Nanobody mutations against a Zn-dependent hydrolase

Target, a Zn-dependent hydrolase: MLKNIKWFGQSGIKISTDKISIYVDPFMLKQSDKADIILITHDHPDHYSEKDIVKLKTNNQIIIAPFNINDTNIMLLPGNSITVKGIKIEAVPAYNIVKTNHPKSKNYAGFIITIDGVKIYHAGDTEKIPEMNNIQCDIAFLPLGQTYTMNTVAEAIDAALATKTKIAIPFHFGLAEGTLDDAKKFVSELTKKGVKSFIMKQE

Starting nanobody binder, numbered sequentially: EVKLVESGGGLVQPGGSLRLSCAASGSISSYLFMGWYRQTPGKQRDLVADIFINGNTLYGDSVKGRFTISRDNTKNTVYLQMNSLKPEDTAVYYCYGFLGGRRDYWGQGTQVTVSS

This is the structural model for those sequences.
């Protein structure tokens, strides 16, 4: 049973069930914890942080990424899915069209995580891309910033609408790109459009 | 199989308080959000308050500062504390839960009437 979702800053989230903890892009963690599953969207340092992954070490841990981290990780490229520990994980495209930091040719990923029929979309670092029209989710985490990921706040809003999500959460702001005011605009405009949205507490 | 049962509605004078309860037949900690909505005759249901899985809350503009949503996961109950009630708060109040996918649930509603 899904129990909680927490945000740690940038794109780092924790999804908790009664039995399993899942981290995606753990970064700047303040405390040690145990993660049964770690998902990494791409190899940039604010998403693939070895020192934060070490803080999450536990027996029988599974690490999934669209690139090789070590001989024991599962390599999951966009377009593919796997079920581990009863959790369905789909890798989906994440890339820039205008900006250059996340080329499509690098096969960087977002993830759709399904827990008891709840679909959680972590977009990774991306602009609005055509593939988002085919993503269906209940809650979407979308990057918000104008330097490396989305080109405008309006683009991030349009990305949320493309996924037909009930809940849209901005992240990837307030450090390297994007501002709190950008996040407030994202929340306000989506709320007007009937999509629930809020700024998560950074843990 | 999932049931949401409201209680605590009734008649109250302007300036008074009521506490609504919504008891769920399953664990409320699994809901992406739960909330309270209200409806007056001839109008659509309006948001009163939401509480999200992570504890964040949202309120309708007309109730901010007067109403508080909370939950008790051990009792599988969501509450709406309504203070400084006004005649315009008169409505049927519905509990709502969104479990994800196409799994959303409404309670039967409880009448709140604010009148002298």
């Amino acid at each position: 049973m899904l129990k909680n979702i927490k945000w740690f800053g940038q794109s780092g989230i924790k999804i908790s069930t009664d039995k399993i903890s899942i981290y995606v892009d753990p970064f700047m963690l303040k405390q040690s914890d145990k993660a049964d599953i770690i998902l990494i969207t791409h190899d940039h340092p604010d998403h693939y942080s070895e020192k934060d992954i070490v803080k999450l070490k536990t027996n029988n841990q599974i690490i999934i990424a669209p690139f090789n981290i070590n001989d024991t990780n599962i390599m999951l490229l966009p377009g593919n899915s796997i079920t581990v520990k009863g959790i369905k994980i789909e890798a989906v495209p994440a890339y820039n069209i205008v900006k250059t930091n996340h080329p499509k040719s690098k096969n960087y990923a977002g993830f759709i995580i399904t827990i008891d029929g709840v679909k959680i979309y972590h977009a990774g670092d991306t602009e609005k891309i055509p593939e988002m029209n085919n993503i269906q989710c209940d809650i979407a985490f979308l990057p918000l910033g104008q330097t490396y990921t989305m080109n405008t706040v309006a683009e991030a809003i349009d990305a949320a609408l493309a996924t037909k999500t009930k809940i849209a959460i901005p992240f990837h702001f307030g450090l390297a790109e994007g501002t709190l005011d950008d996040a407030k605009k994202f929340v306000s405009e989506l709320t007007k459009k009937g999509v629930k949205s809020f700024i998560m507490k950074q843990e | 199989e999932v049931k949401l049962v409201e209680s605590g509605g009734g008649l109250v004078q302007p300036g008074g308080s009521l506490r609504l309860s919504c008891a769920a037949s399953g664990s409320i900690s699994s809901y992406l959000f739960m909330g309270w909505y209200r409806q007056t005759p001839g109008k659509q249901r309006d948001l009163v308050a939401d509480i999200f899985i992570n504890g964040n809350t949202l309120y309708g503009d007309s109730v901010k500062g007067r109403f508080t949503i909370s939950r008790d996961n051990t009792k599988n109950t969501v509450y709406l504390q309504m203070n400084s009630l006004k005649p315009e708060d008169t409505a049927v109040y519905y509990c709502y839960g969104f479990l994800g996918g196409r799994r959303d649930y409404w309670g039967q509603g409880t009448q709140v009437t604010v009148s002298s």

All structures and binding changes here are computational predictions, not measurements.

Mutant 1. G100→D adds an acid in the binder's CDR3, where the glycine grazes target G117, V118 and D138. In the model, it appears to impair binding severely. No reliable pose emerges, perhaps because the carboxylate is crowded and repelled by D138. The starting design remains the parent.

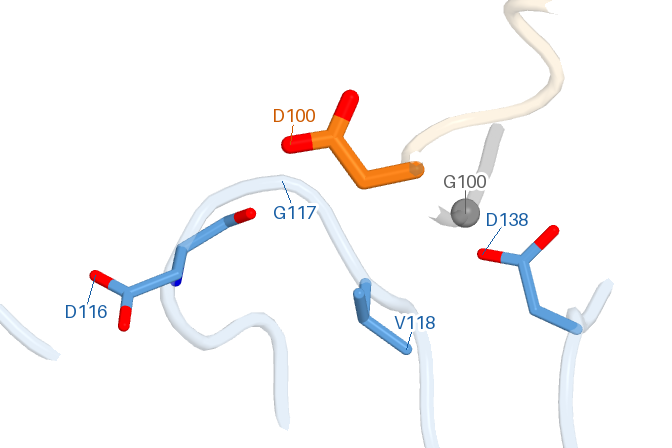
G100→D near target D116, G117, V118 and D138, with the old side chain gray, the new one orange and target residues blue. Here and below, any dashes link polar atoms that lie close in one sampled model; a bond that most other predictions lack is treated as absent in the text.

Mutant 2. R103→T replaces a CDR3 arginine that hydrogen-bonds to the backbone of target D116. The mutation is expected to weaken binding and is dropped. Threonine keeps no consistent contact with the target, probably because it is too short to reach.

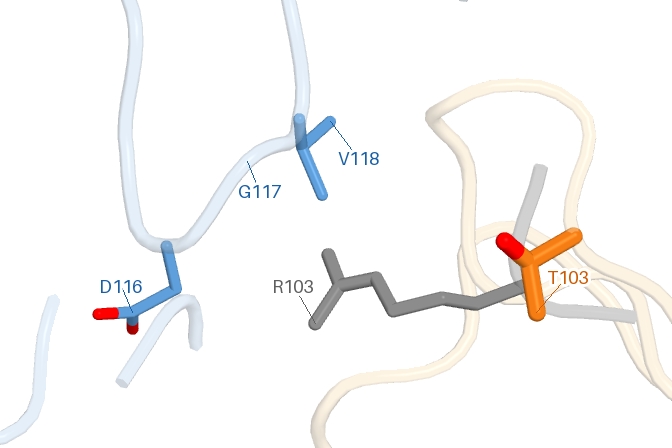
R103→T near target D116, G117 and V118.

Mutant 3. N56→A trims a CDR2 residue that rests against target F198. Relative to the parent, it seems to favor complex formation in the model. Alanine still meets F198, and a methyl group may suit that aromatic surface better than a polar amide. This mutant becomes the parent.

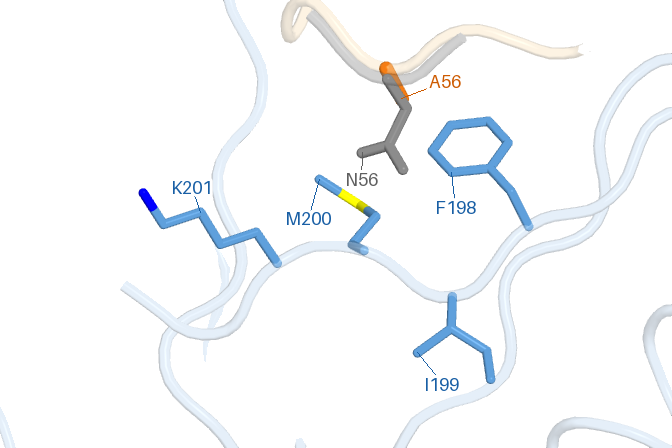
N56→A beside target F198, I199 and M200.

Mutant 4. R103→A cuts the arginine bonded to the target's D116 backbone down to a methyl group. Binding is expected to fall far below the parent's, so arginine stays. Like threonine, alanine makes no lasting contact, which suggests that the long hydrogen-bond donor matters. The contacts do not explain why this loss is larger.

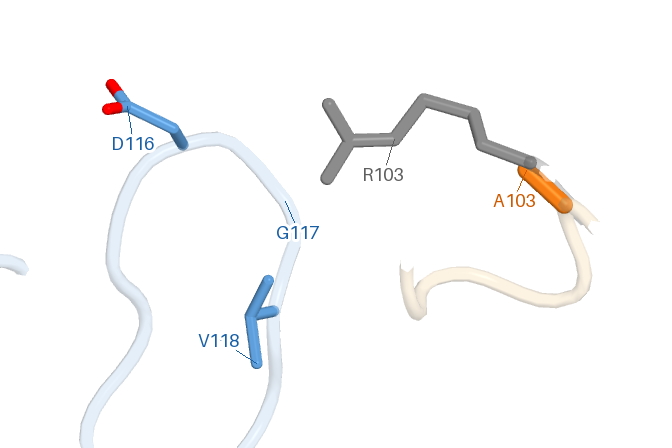
R103→A near target D116, G117 and V118.

Mutant 5. F52→Y adds a hydroxyl to the CDR2 ring that lies against target I167, K196 and F198. It appears to impair predicted binding greatly and is discarded. Tyrosine touches the same residues, so the contacts offer no explanation, though the hydroxyl may be buried without a partner.

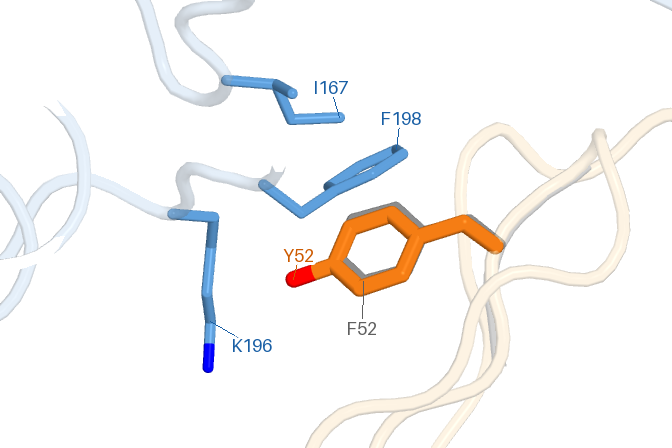
F52→Y among target I167, K196 and F198.

Mutant 6. A56→I enlarges the CDR2 side chain touching target F198. This is expected to weaken binding, and alanine is retained. Isoleucine still meets F198, while binder L58 gains contact with F198, L32 reaches target I139, and I53 loses target N4. With both asparagine and isoleucine behind alanine, small size seems more useful here than added hydrophobicity.

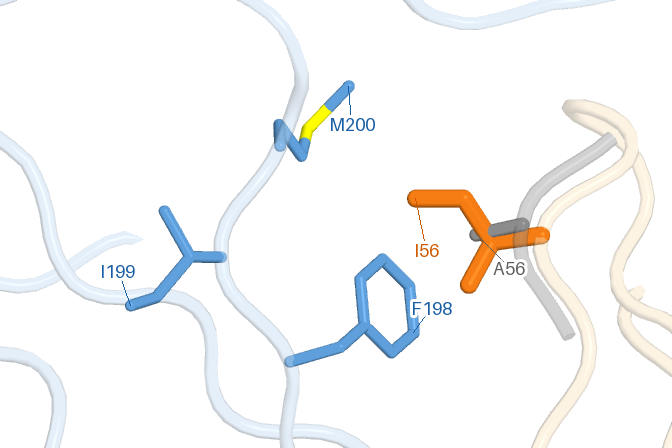
A56→I beside target F198, I199 and M200.

Mutant 7. I53→N puts an amide in CDR2 where isoleucine lies along target L2, K3, N4 and I5. In the model, it seems to disfavor complex formation strongly, and the parent stands. Asparagine hydrogen-bonds to the backbone of L2 and K3 but gives up N4 and I5. Binder L32 gains target M1, F52 and N54 gain L2, and F33 loses K166. The new bonds probably cannot repay the lost nonpolar packing.

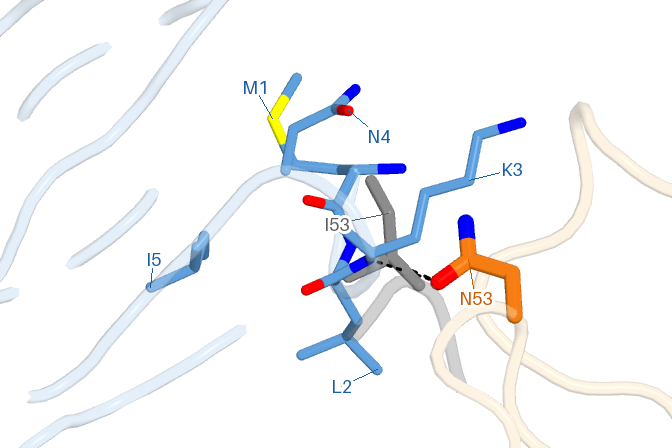
I53→N along target M1, L2, K3, N4 and I5.

Mutant 8. S30→G removes a CDR1 side chain that only brushes target M1 and L2. Binding is expected to increase over the parent's, and the mutation is carried forward alongside A56. Glycine's contact is just as faint, but binder S27 now meets M1. Extra backbone freedom may let the loop settle differently.

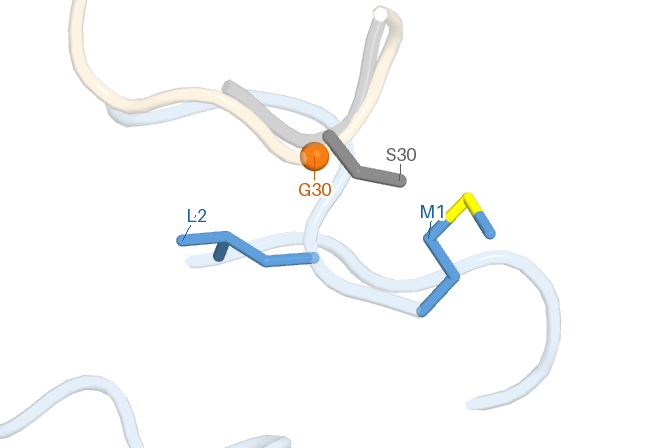
S30→G near target M1 and L2.

Mutant 9. G30→L places a branched hydrophobe at that lightly engaged CDR1 position near target M1 and L2. It appears to impair modelled binding severely, so glycine stays. Leucine lies against M1, while binder S27 loses its contact there. Leucine's particular shape may fit poorly, but the contacts alone do not account for so large a drop.

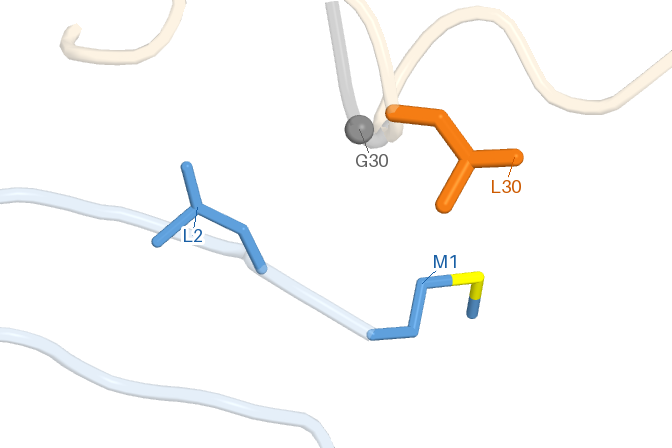
G30→L near target M1 and L2.

Mutant 10. D50→Y replaces the CDR2 aspartate that sits against target K196 and forms a salt bridge with it. The mutation is expected to weaken binding greatly and is not kept. The model cannot place this binder with confidence. Losing the charge pair, adding a bulky ring, or both could be responsible.

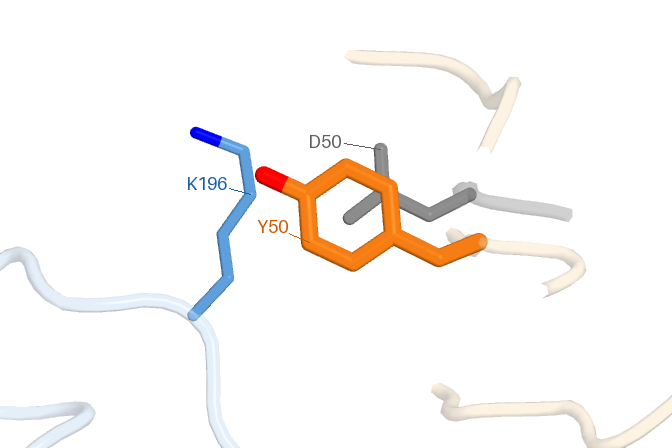
D50→Y beside target K196.

Mutant 11. I53→W brings a large aromatic to the CDR2 position lying along target L2, K3 and N4 in the current parent. Relative to that parent, it seems to favor complex formation in the model, and it joins G30 and A56 in the new parent. Tryptophan leaves L2 and K3 to cover N4, I5, I139, I167, F198 and M200, and hydrogen-bonds to the I5 backbone. The indole probably fills a hydrophobic hollow while satisfying its NH group. This apparently outweighs binder S27 losing target M1 and L32 losing D138.

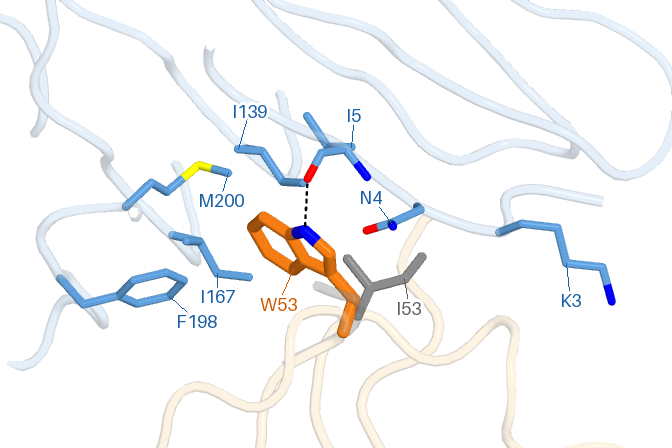
I53→W among target N4, I5, I139, I167, F198 and M200.

Mutant 12. F33→L removes the CDR1 ring that spans target K166, I167 and K196. Binding is expected to decrease from the parent's level, so phenylalanine is kept. Leucine retains only K196, although binder Y96 gains a hydrogen bond to K166 and D50 fits more closely against K196. The broad ring likely covers I167 and the lysine stems better.

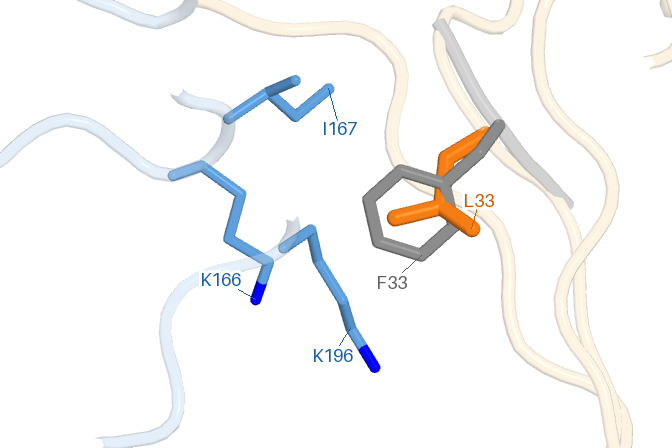
F33→L beside target K166, I167 and K196.

Mutant 13. G30→R introduces a long, charged side chain where the CDR1 glycine skims target M1 and L2. It appears to have essentially no effect on predicted binding, and the parent is unchanged. Arginine rests against M1, so touching that residue seems to earn little. Size alone cannot explain leucine's result, and arginine may simply be flexible enough to point its charge toward solvent.

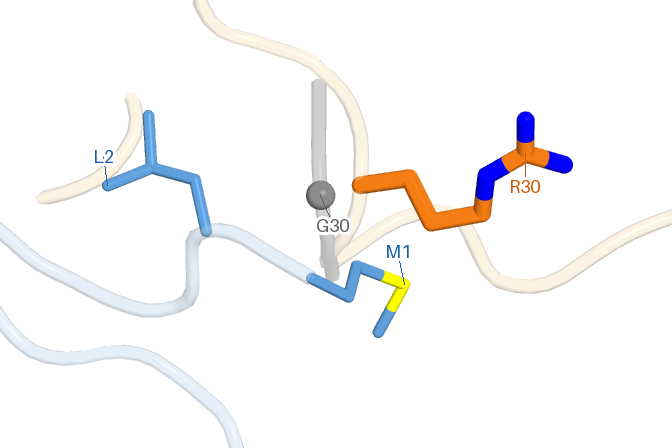
G30→R near target M1 and L2.

Mutant 14. N54→I makes a CDR2 residue touching target F198 hydrophobic. It is expected to weaken binding sharply and is set aside. Isoleucine keeps F198 and adds M200, so lost contact is not the explanation. Asparagine often adopts turn conformations that are difficult for β-branched residues, and the loop may depend on that.

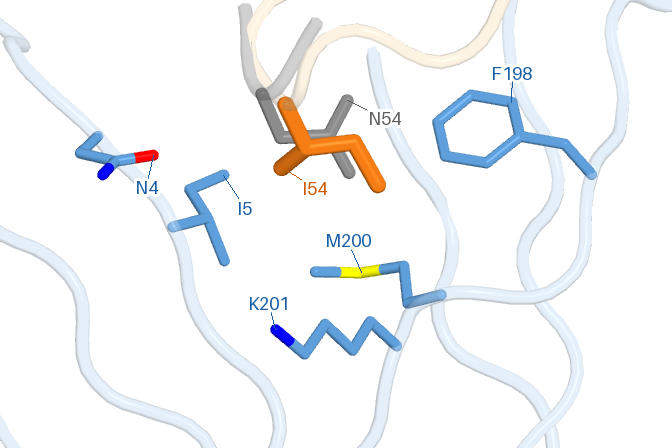
N54→I near target N4, I5, F198 and M200.

Mutant 15. W53→L replaces the CDR2 indole that bonds to the target's I5 backbone and covers N4, I5, I139, I167, F198 and M200. Relative to the parent, it seems to disfavor complex formation strongly in the model, so tryptophan stays. Leucine falls back to L2, K3 and N4, much like isoleucine, and cannot make the hydrogen bond. Binder L32 also loses target I139, while D50 gains packing against K196. Hydrophobicity without the indole's reach and donor seems insufficient.

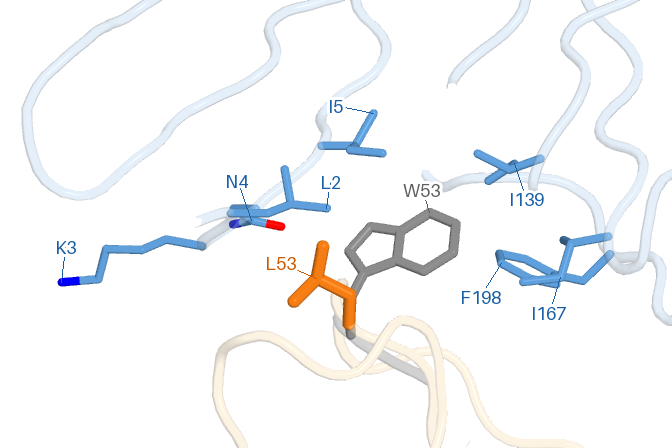
W53→L among target L2, K3, N4, I5, I139, I167 and F198.

The best design is mutant 11, which combines S30→G, I53→W and N56→A. It has a confidently modelled interface and is predicted to bind far better than the starting nanobody.

Final sequence: EVKLVESGGGLVQPGGSLRLSCAASGSISGYLFMGWYRQTPGKQRDLVADIFWNGATLYGDSVKGRFTISRDNTKNTVYLQMNSLKPEDTAVYYCYGFLGGRRDYWGQGTQVTVSS

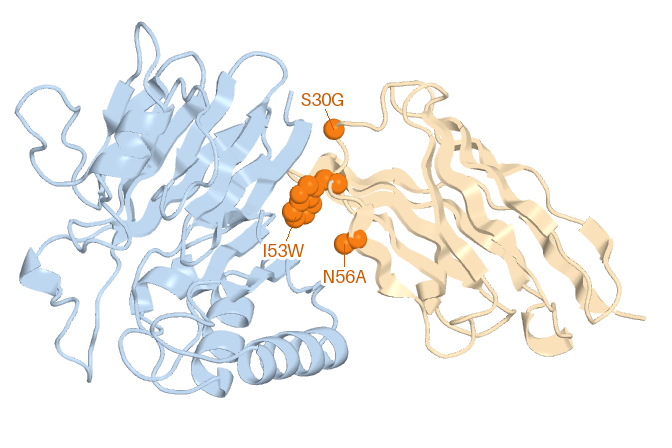
The final complex, with the target pale blue, the binder pale orange and the side chains that differ from the start as orange spheres.

The predictions favor a binder that covers the target's hydrophobic surface around I5, I139, I167, F198 and M200 with aromatic side chains: tryptophan at 53, bonded to the I5 backbone, and phenylalanine at 33 and 52. Around this core, they favor aspartate at 50 to pair with target K196 and arginine at 103 to reach the D116 backbone. Binder L32, Y37, F98 and G101 also contribute contacts, at target V118, K196, K166 and D138 respectively, but their preferences are untested.

At the binder's edges, the predictions favor glycine at 100, asparagine at 54, alanine at 56, and glycine or arginine at 30. They argue against an acid at 100, tyrosine at 50 or 52, smaller residues at 33, 53 or 103, leucine at 30, and isoleucine at 54 or 56. Added contact alone is a poor guide on this target, and the predicted gains come from filling the hollow at 53 and trimming the side chains at 30 and 56.